The target is an anti-sigma factor antagonist from the Terrabacteria group, possibly a single domain of it: MDAFSEGTFRKLVSIYIEQGPKHIILDLSQIDFVDSSGLGALVQLVKKAKQSDGTLQIVSNPRVTQTVKLVRLEKFLSLRPSVEDAIENIKNP

The starting binder is an antibody Fv, numbered sequentially along each chain: VH: EVQLVQSGAEVKKPGASVKVSCKASGYTFTTYNMHWVRQAPGQGLEWIGYIMLMVDKETYRRKFQGRVTMTADTSTSTVYMELSSLRSEDTAVYYCAREEKYTAAFAYWGQGTLVTVSS VL: DVQVTQSPSSLSASVGDRVTITCRSSQSIRDDDLGEGLSWYLHKPGKAPQLLIYEVSNRASGVPDRFSGSGSGTDFTLTISSLQPEDFATYYCQQYHDDTFTFGQGTKVEIK

Modelled complex:
Amino acid sequence: MDAFSEGTFRKLVSIYIEQGPKHIILDLSQIDFVDSSGLGALVQLVKKAKQSDGTLQIVSNPRVTQTVKLVRLEKFLSLRPSVEDAIENIKNP
Amino acid sequence: EVQLVQSGAEVKKPGASVKVSCKASGYTFTTYNMHWVRQAPGQGLEWIGYIMLMVDKETYRRKFQGRVTMTADTSTSTVYMELSSLRSEDTAVYYCAREEKYTAAFAYWGQGTLVTVSS
Amino acid sequence: DVQVTQSPSSLSASVGDRVTITCRSSQSIRDDDLGEGLSWYLHKPGKAPQLLIYEVSNRASGVPDRFSGSGSGTDFTLTISSLQPEDFATYYCQQYHDDTFTFGQGTKVEIK
Repeated sequence: MDAFSEGTFRKLVSIYIEQGPKHIILDLSQIDFVDSSGLGALVQLVKKAKQSDGTLQIVSNPRVTQTVKLVRLEKFLSLRPSVEDAIENIKNP
Repeated sequence: EVQLVQSGAEVKKPGASVKVSCKASGYTFTTYNMHWVRQAPGQGLEWIGYIMLMVDKETYRRKFQGRVTMTADTSTSTVYMELSSLRSEDTAVYYCAREEKYTAAFAYWGQGTLVTVSS
Repeated sequence: DVQVTQSPSSLSASVGDRVTITCRSSQSIRDDDLGEGLSWYLHKPGKAPQLLIYEVSNRASGVPDRFSGSGSGTDFTLTISSLQPEDFATYYCQQYHDDTFTFGQGTKVEIK
């Protein structure tokens, strides 16, 4: 399974475009923690994706997932266990 | 240094609306949830709802759904609660309270705003 | 909706007494990821509520160690090991479950 986007952005960002809206896959599986500024950045990315009728898919881990749930953002952010699952969710929401 | 300063007391007639403000200082306003809690005379504390400022989303206790609106102005670090169709049983002290991260608990409270609803 | 009942609704005590207040929810508030969002507050007339305990047993900053919390599932307890003059107040438990916050009806602790 390929993350297709390798642009000048961070390694963590991939853009999946099949046809139509842009979908961003952000791989946080190897991140130790996310603070308030990081949570804010994720919210901004979701809003940007929605502006183009796209989505943000976040590949998570138990630590990041717990942090998101503690601040009750889990229904606003799309957390996925893997890149493959994120791609499947883009195809079949 | 965290402070929540509320607007002054209000006297209203039944059927009117009231809008209480809560100005926050001493912290990063948009990264905390702000709650509203009231206490009617001789009664306990009653949770009304909250606004999640990071995503500008509100959750209200079912009892208040349709009568309460919570909003925020990030340029002034102020949260507002508006309660409409007031009744005498809405007479209470209204508090804003900041939810502490990762706790579902309220460590910082405004001083309270007395709203009196009388004919 | 989860309902929360405190007991007793009031009690009389003397300085130095051990005081126990219970909080019972109508169903378990345990979350596999978050644990149990159960907090205790002290409230005096004319003042804002003061957080004492969060997440069942953690004392808030500046709260004396005579205050302790315990319990799980549906039954929770606040204990004041040796009541002080400043502890005469009304105490509230507050639970969080499923995006809803609920206060108990309160327990008034009065001087005997």

The target site combines a hydrophobic surface (L39, V43, L70 and V71 in helices, L73 and F76 in loops) with polar S36 and Q66 and positively charged K47, K69 and R72. All structures and outcomes here are computed predictions rather than measurements. Each mutant is made from, and compared with, the best design so far, called the working design.

Light-chain D33, in CDR-L1, forms a salt bridge with target K69 and a backbone hydrogen bond with Q66. Where does D33→Q land relative to the working design?

Result: On par, as predicted, so the working design stays. Glutamine keeps the backbone bond and hydrogen-bonds to K69, suggesting that a neutral polar partner suffices.

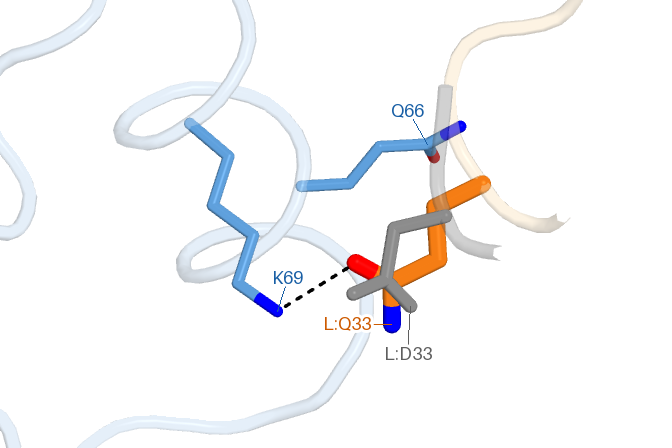
Light-chain D33→Q is shown beside target Q66 and K69, with the old side chain gray, the new one orange and target residues blue. In every panel, a dashed line is a polar contact in that particular model; the text goes by what most predictions agree on, which may be fewer bonds.

Heavy-chain N33 grazes target V71 and R72, while light-chain L34 rests against K69 and L70. Does heavy-chain N33→E + light-chain L34→F strengthen, weaken or preserve binding?

Result: It weakens binding greatly, by this estimate. No reliable bound structure emerges. The added charge or the bulkier ring may fit poorly, but their effects cannot be separated.

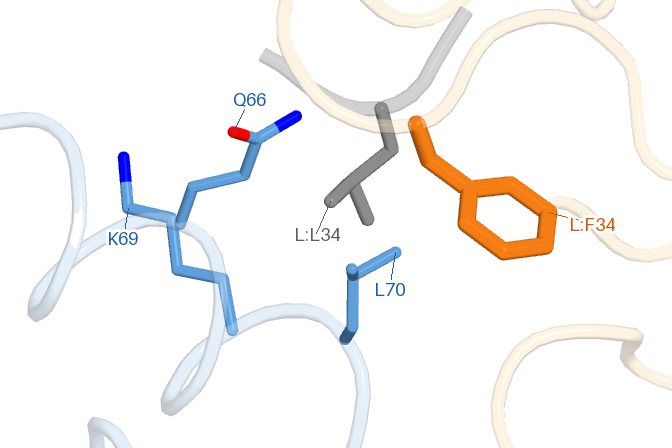
Light-chain L34→F is shown with target Q66, K69 and L70.

Light-chain G37, in CDR-L1, has no consistent target contact. Is the G37→F mutant a stronger or a weaker binder?

Result: A stronger predicted binder, and it becomes the working design. The ring meets target L70, probably covering hydrophobic surface that glycine cannot reach. Light-chain D33 loses its packing against K69.

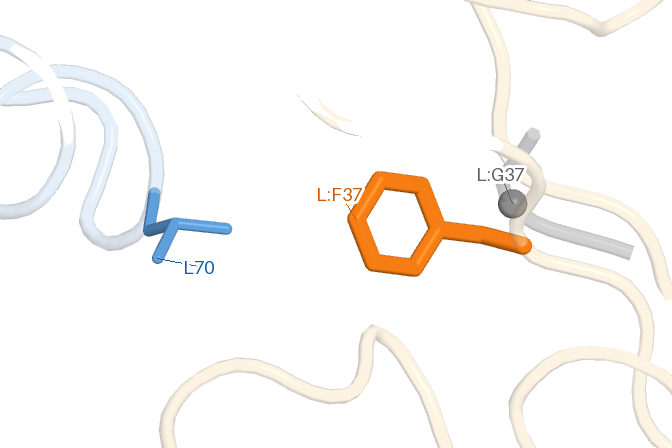
Light-chain G37→F is shown with target L70.

Heavy-chain V55 sits against target V43, L73 and F76, and heavy-chain Y102 against L70 and V71. Would V55→Y + Y102→N hurt the binder's grip?

Result: No, predicted binding holds steady, and the working design is unchanged. The binder shifts: Y55 gains target L39 and G40 but leaves F76, while N102 retains only L70. Heavy-chain Y50 loses its hydrogen bond to target R72, and heavy-chain D56 gains a backbone bond to K47. Gains and losses may cancel.

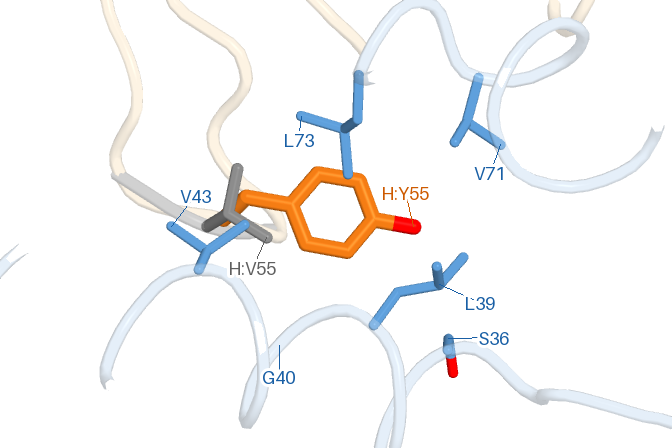
Heavy-chain V55→Y is shown near target L39, G40, V43 and L73, with the old binder laid onto the new pose.

Heavy-chain M52, in CDR-H2, lies against target R72. Can M52→E be made without losing binding?

Result: No, predicted binding drops sharply, with no dependable pose. Although glutamate could pair with arginine, this position lies near target V71, L73 and F76, where burying a charge is probably costly.

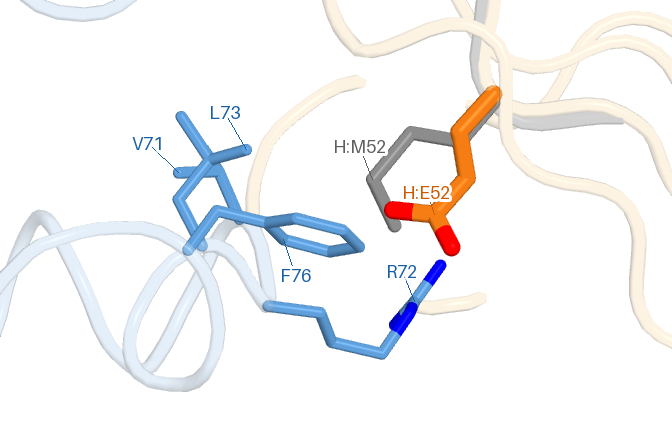
Heavy-chain M52→E is shown near target V71, R72, L73 and F76, with the mutant laid onto the earlier pose.

Light-chain L34 contacts target K69 and L70, and light-chain Y96 leans on R72. Does L34→P + Y96→D make a better binder?

Result: No, it is predicted to be far poorer, and its placement is uncertain. Proline may distort CDR-L1, and aspartate removes an aromatic surface beside R72; either could be responsible.

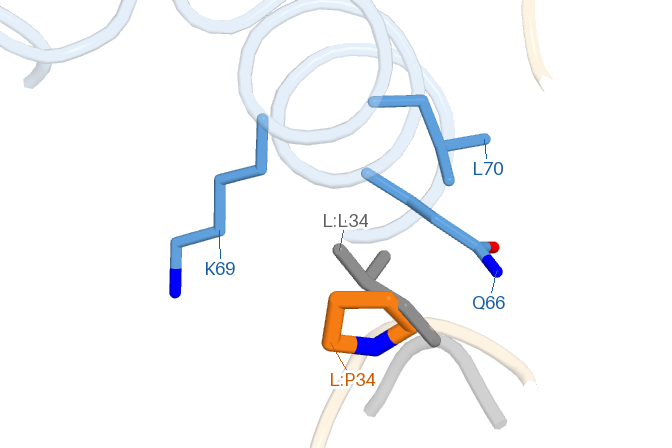
Light-chain L34→P is shown with target Q66, K69 and L70.

Heavy-chain E99, in CDR-H3, forms a salt bridge with target R72. Where does E99→D land relative to the working design?

Result: Far below it in the prediction, without a convincing complex. Aspartate keeps the charge but is one carbon shorter, so the salt bridge probably depends on reach.

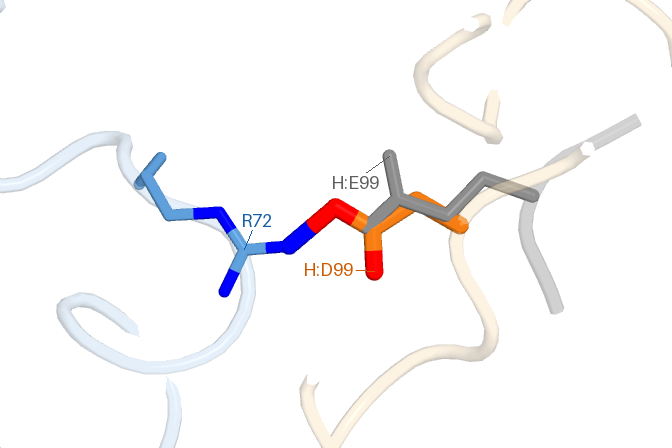
Heavy-chain E99→D is shown with target R72.

Heavy-chain V55 touches target V43, L73 and F76, whereas heavy-chain A105 makes no lasting contact. Does V55→I + A105→S strengthen, weaken or preserve binding?

Result: It strengthens binding, by this estimate, and both mutations enter the working design. I55 touches the same residues, S105 still has no steady partner, and heavy-chain T31 leaves target S36. Isoleucine may fill the hydrophobic patch better, though neither mutation is tested alone.

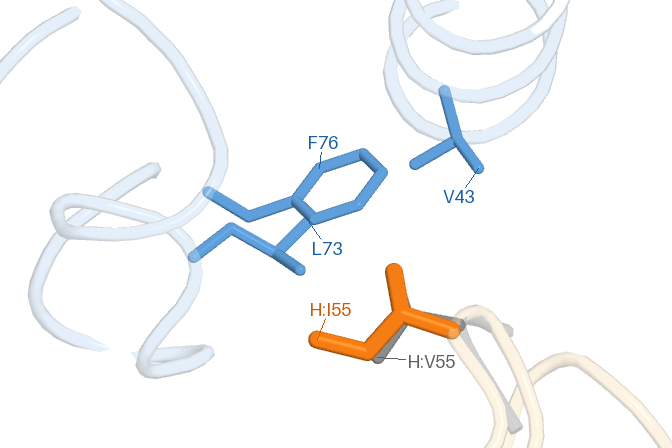
Heavy-chain V55→I is shown with target V43, L73 and F76.

Heavy-chain I55 now occupies that patch, and light-chain F37 covers target L70. Is heavy-chain I55→V + light-chain F37→L a stronger or a weaker binder?

Result: A weaker one, as modelled. Both residues keep their partners, and new contacts appear elsewhere, including a salt bridge from light-chain D31 to target K69. The smaller side chains may bury less surface.

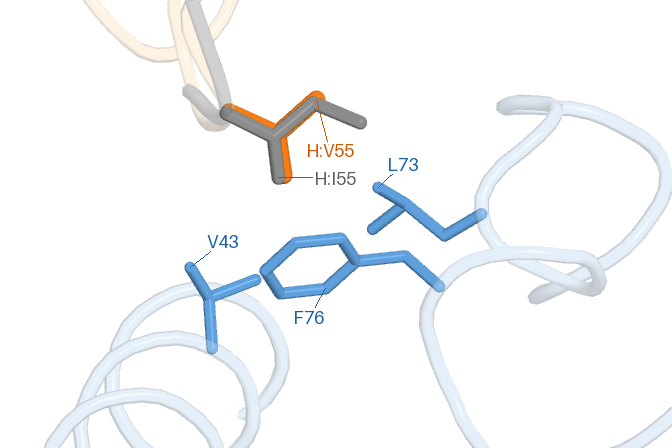
Heavy-chain I55→V is shown with target V43, L73 and F76.

Heavy-chain Y50 hydrogen-bonds to target R72, the salt-bridge partner of heavy-chain E99. Would Y50→R + E99→D hurt the grip?

Result: Yes, predicted binding is much weaker, and no trustworthy pose is found. Arginine might repel R72, but E99→D alone already produces a large loss, so the effect of Y50→R is unknown.

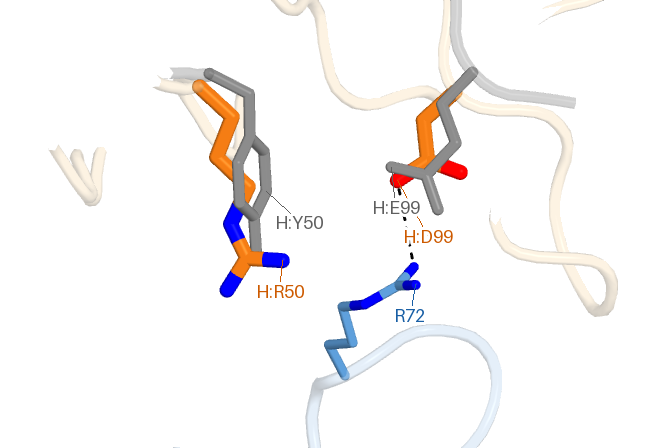
Heavy-chain Y50→R + E99→D is shown with target R72.

Heavy-chain I55 meets target V43, L73 and F76, while light-chain Y96 flanks R72. Can heavy-chain I55→L + light-chain Y96→F be made without losing binding?

Result: Yes, binding is expected to hold, though the working design stays. Both residues keep their contacts, and heavy-chain T31 regains target S36. Similar hydrophobic bulk and a ring without its hydroxyl apparently suffice together.

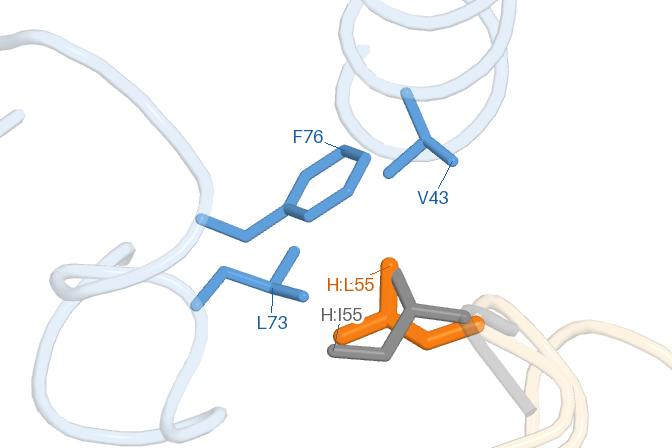
Heavy-chain I55→L is shown with target V43, L73 and F76.

Heavy-chain N33 only brushes target R72, whereas light-chain D99 forms a salt bridge with it. Does heavy-chain N33→P + light-chain D99→I make a better binder?

Result: No, a poorer one by prediction. P33 remains marginal and I99 loses the salt bridge. Hydrogen bonds from heavy-chain Y50 to target R72 and heavy-chain K101 to S36 also disappear. Losing the acid is a plausible cause, but proline may contribute.

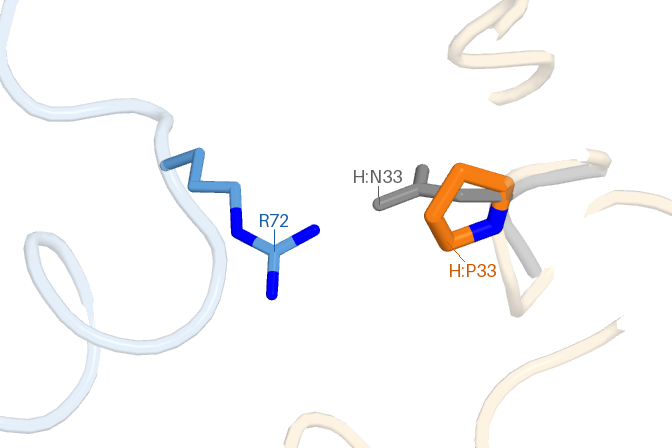
Heavy-chain N33→P is shown with target R72.

Heavy-chain M54, in CDR-H2, lies across target L39, G40 and V43. Where does M54→E land relative to the working design?

Result: Below it, as computed. Glutamate keeps V43 and gains a backbone hydrogen bond to target K47, but loses L39 and G40. This nonpolar helix face probably suits methionine better than a carboxylate.

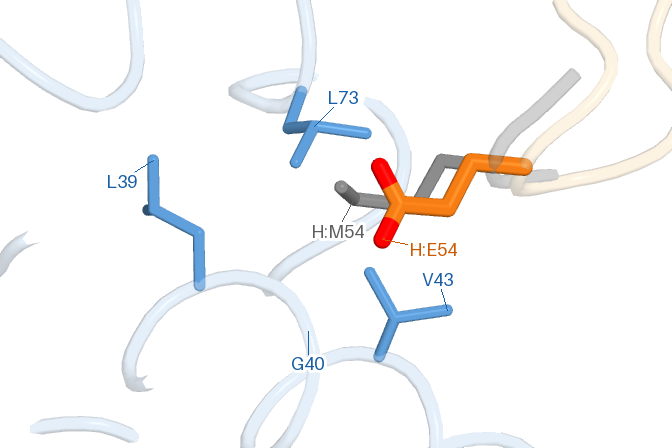
Heavy-chain M54→E is shown with target L39, G40, V43 and L73.

Heavy-chain I55 nestles among target V43, L73 and F76. Does I55→Y strengthen, weaken or preserve binding?

Result: It weakens binding, by this estimate. Tyrosine again trades F76 for L39 and G40 as the binder shifts. Despite new contacts elsewhere, heavy-chain M54 loses those helix residues and heavy-chain Y50 loses its bond to R72. The ring seems too large for the original pose. The earlier tyrosine mutant that broke even replaced valine and carried another mutation.

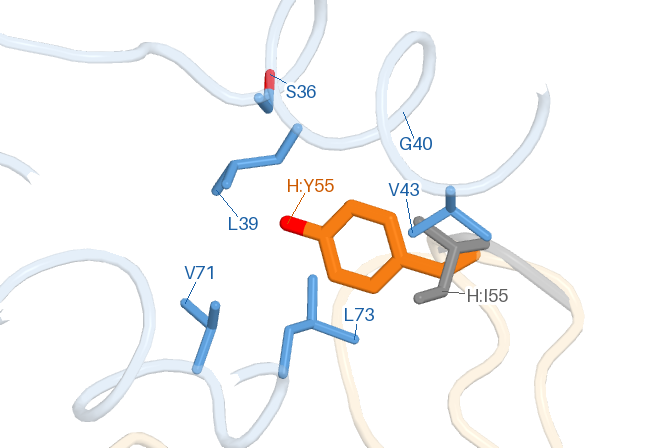
Heavy-chain I55→Y is shown near target L39, G40, V43 and L73, with the old binder laid onto the new pose.

Heavy-chain Y102, in CDR-H3, rests on target L70 and V71. Is Y102→F a stronger or a weaker binder?

Result: A weaker predicted binder. Phenylalanine keeps those partners and adds target L39 and T67, so contacts do not explain the loss. A polar group may matter, which would fit the tolerance of asparagine in the earlier double mutant.

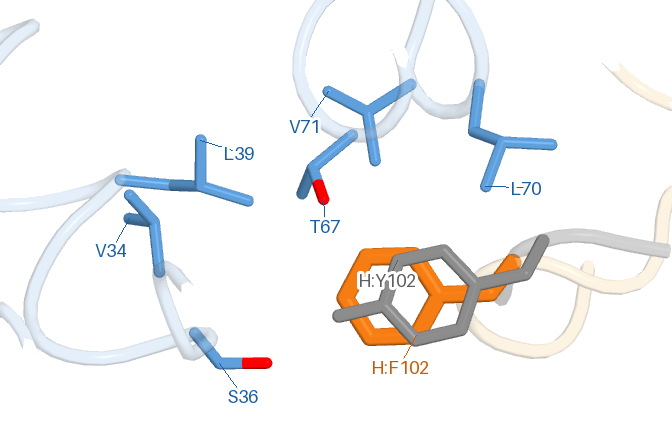
Heavy-chain Y102→F is shown with target L39, T67, L70 and V71.

Heavy-chain K101, also in CDR-H3, hydrogen-bonds to target S36. Would K101→L hurt the grip?

Result: No, it is predicted to improve it, and the mutation joins the working design. Leucine only skims target S36 and V71, while heavy-chain M54 gains a backbone hydrogen bond to K47. Lysine's bond may not have repaid the cost of partly shielding its charge from water.

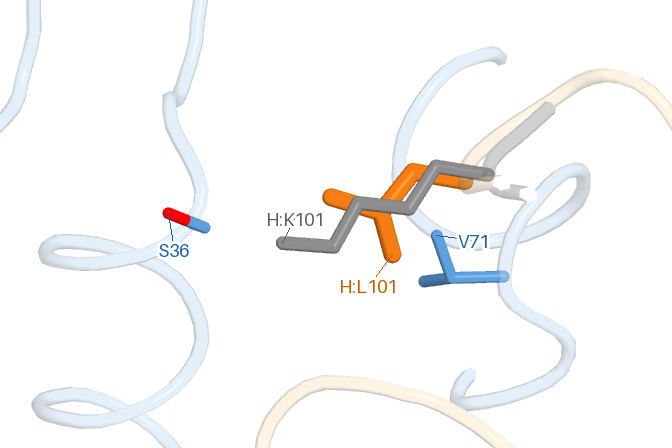
Heavy-chain K101→L is shown with target S36 and V71.

Heavy-chain M52 still lies against target R72. Can M52→I be made without losing binding?

Result: No, predicted binding drops. Isoleucine also touches R72, so the contacts offer no explanation. Its branched shape may fit less well than flexible methionine.

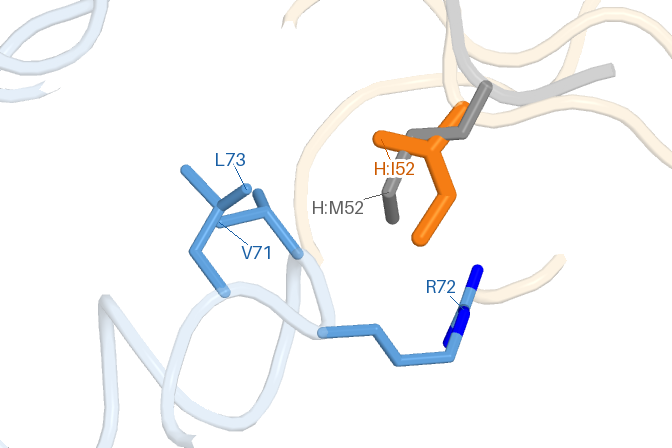
Heavy-chain M52→I is shown with target V71, R72 and L73.

The best design of the series carries heavy-chain V55→I + K101→L + A105→S and light-chain G37→F: VH: EVQLVQSGAEVKKPGASVKVSCKASGYTFTTYNMHWVRQAPGQGLEWIGYIMLMIDKETYRRKFQGRVTMTADTSTSTVYMELSSLRSEDTAVYYCAREELYTASFAYWGQGTLVTVSS VL: DVQVTQSPSSLSASVGDRVTITCRSSQSIRDDDLGEFLSWYLHKPGKAPQLLIYEVSNRASGVPDRFSGSGSGTDFTLTISSLQPEDFATYYCQQYHDDTFTFGQGTKVEIK

It ranks far above the start in predicted binding, with moderate confidence in the modelled interface.

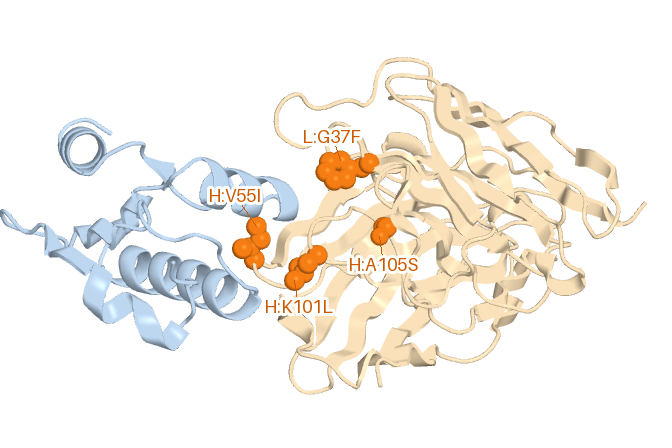
The final complex shows the target in pale blue and the binder in pale orange, with side chains that differ from the start as orange spheres.

The predictions favor a binder that surrounds target R72, with salt bridges from heavy-chain E99 and light-chain D99, a hydrogen bond from heavy-chain Y50, and packing from heavy-chain M52 and an aromatic ring at light-chain 96. They also favor hydrophobic cover: heavy-chain M54 on target L39 and V43, isoleucine or perhaps leucine at heavy-chain 55 on V43, L73 and F76, and heavy-chain Y102 with light-chain L34 and F37 around L70. Leucine is preferred to lysine at heavy-chain 101, while light-chain 33 accepts aspartate or glutamine beside target K69.

On the heavy chain, the predictions argue against shortening E99, placing glutamate at 52 or 54, using isoleucine at 52, replacing I55 with tyrosine, or removing the hydroxyl of Y102.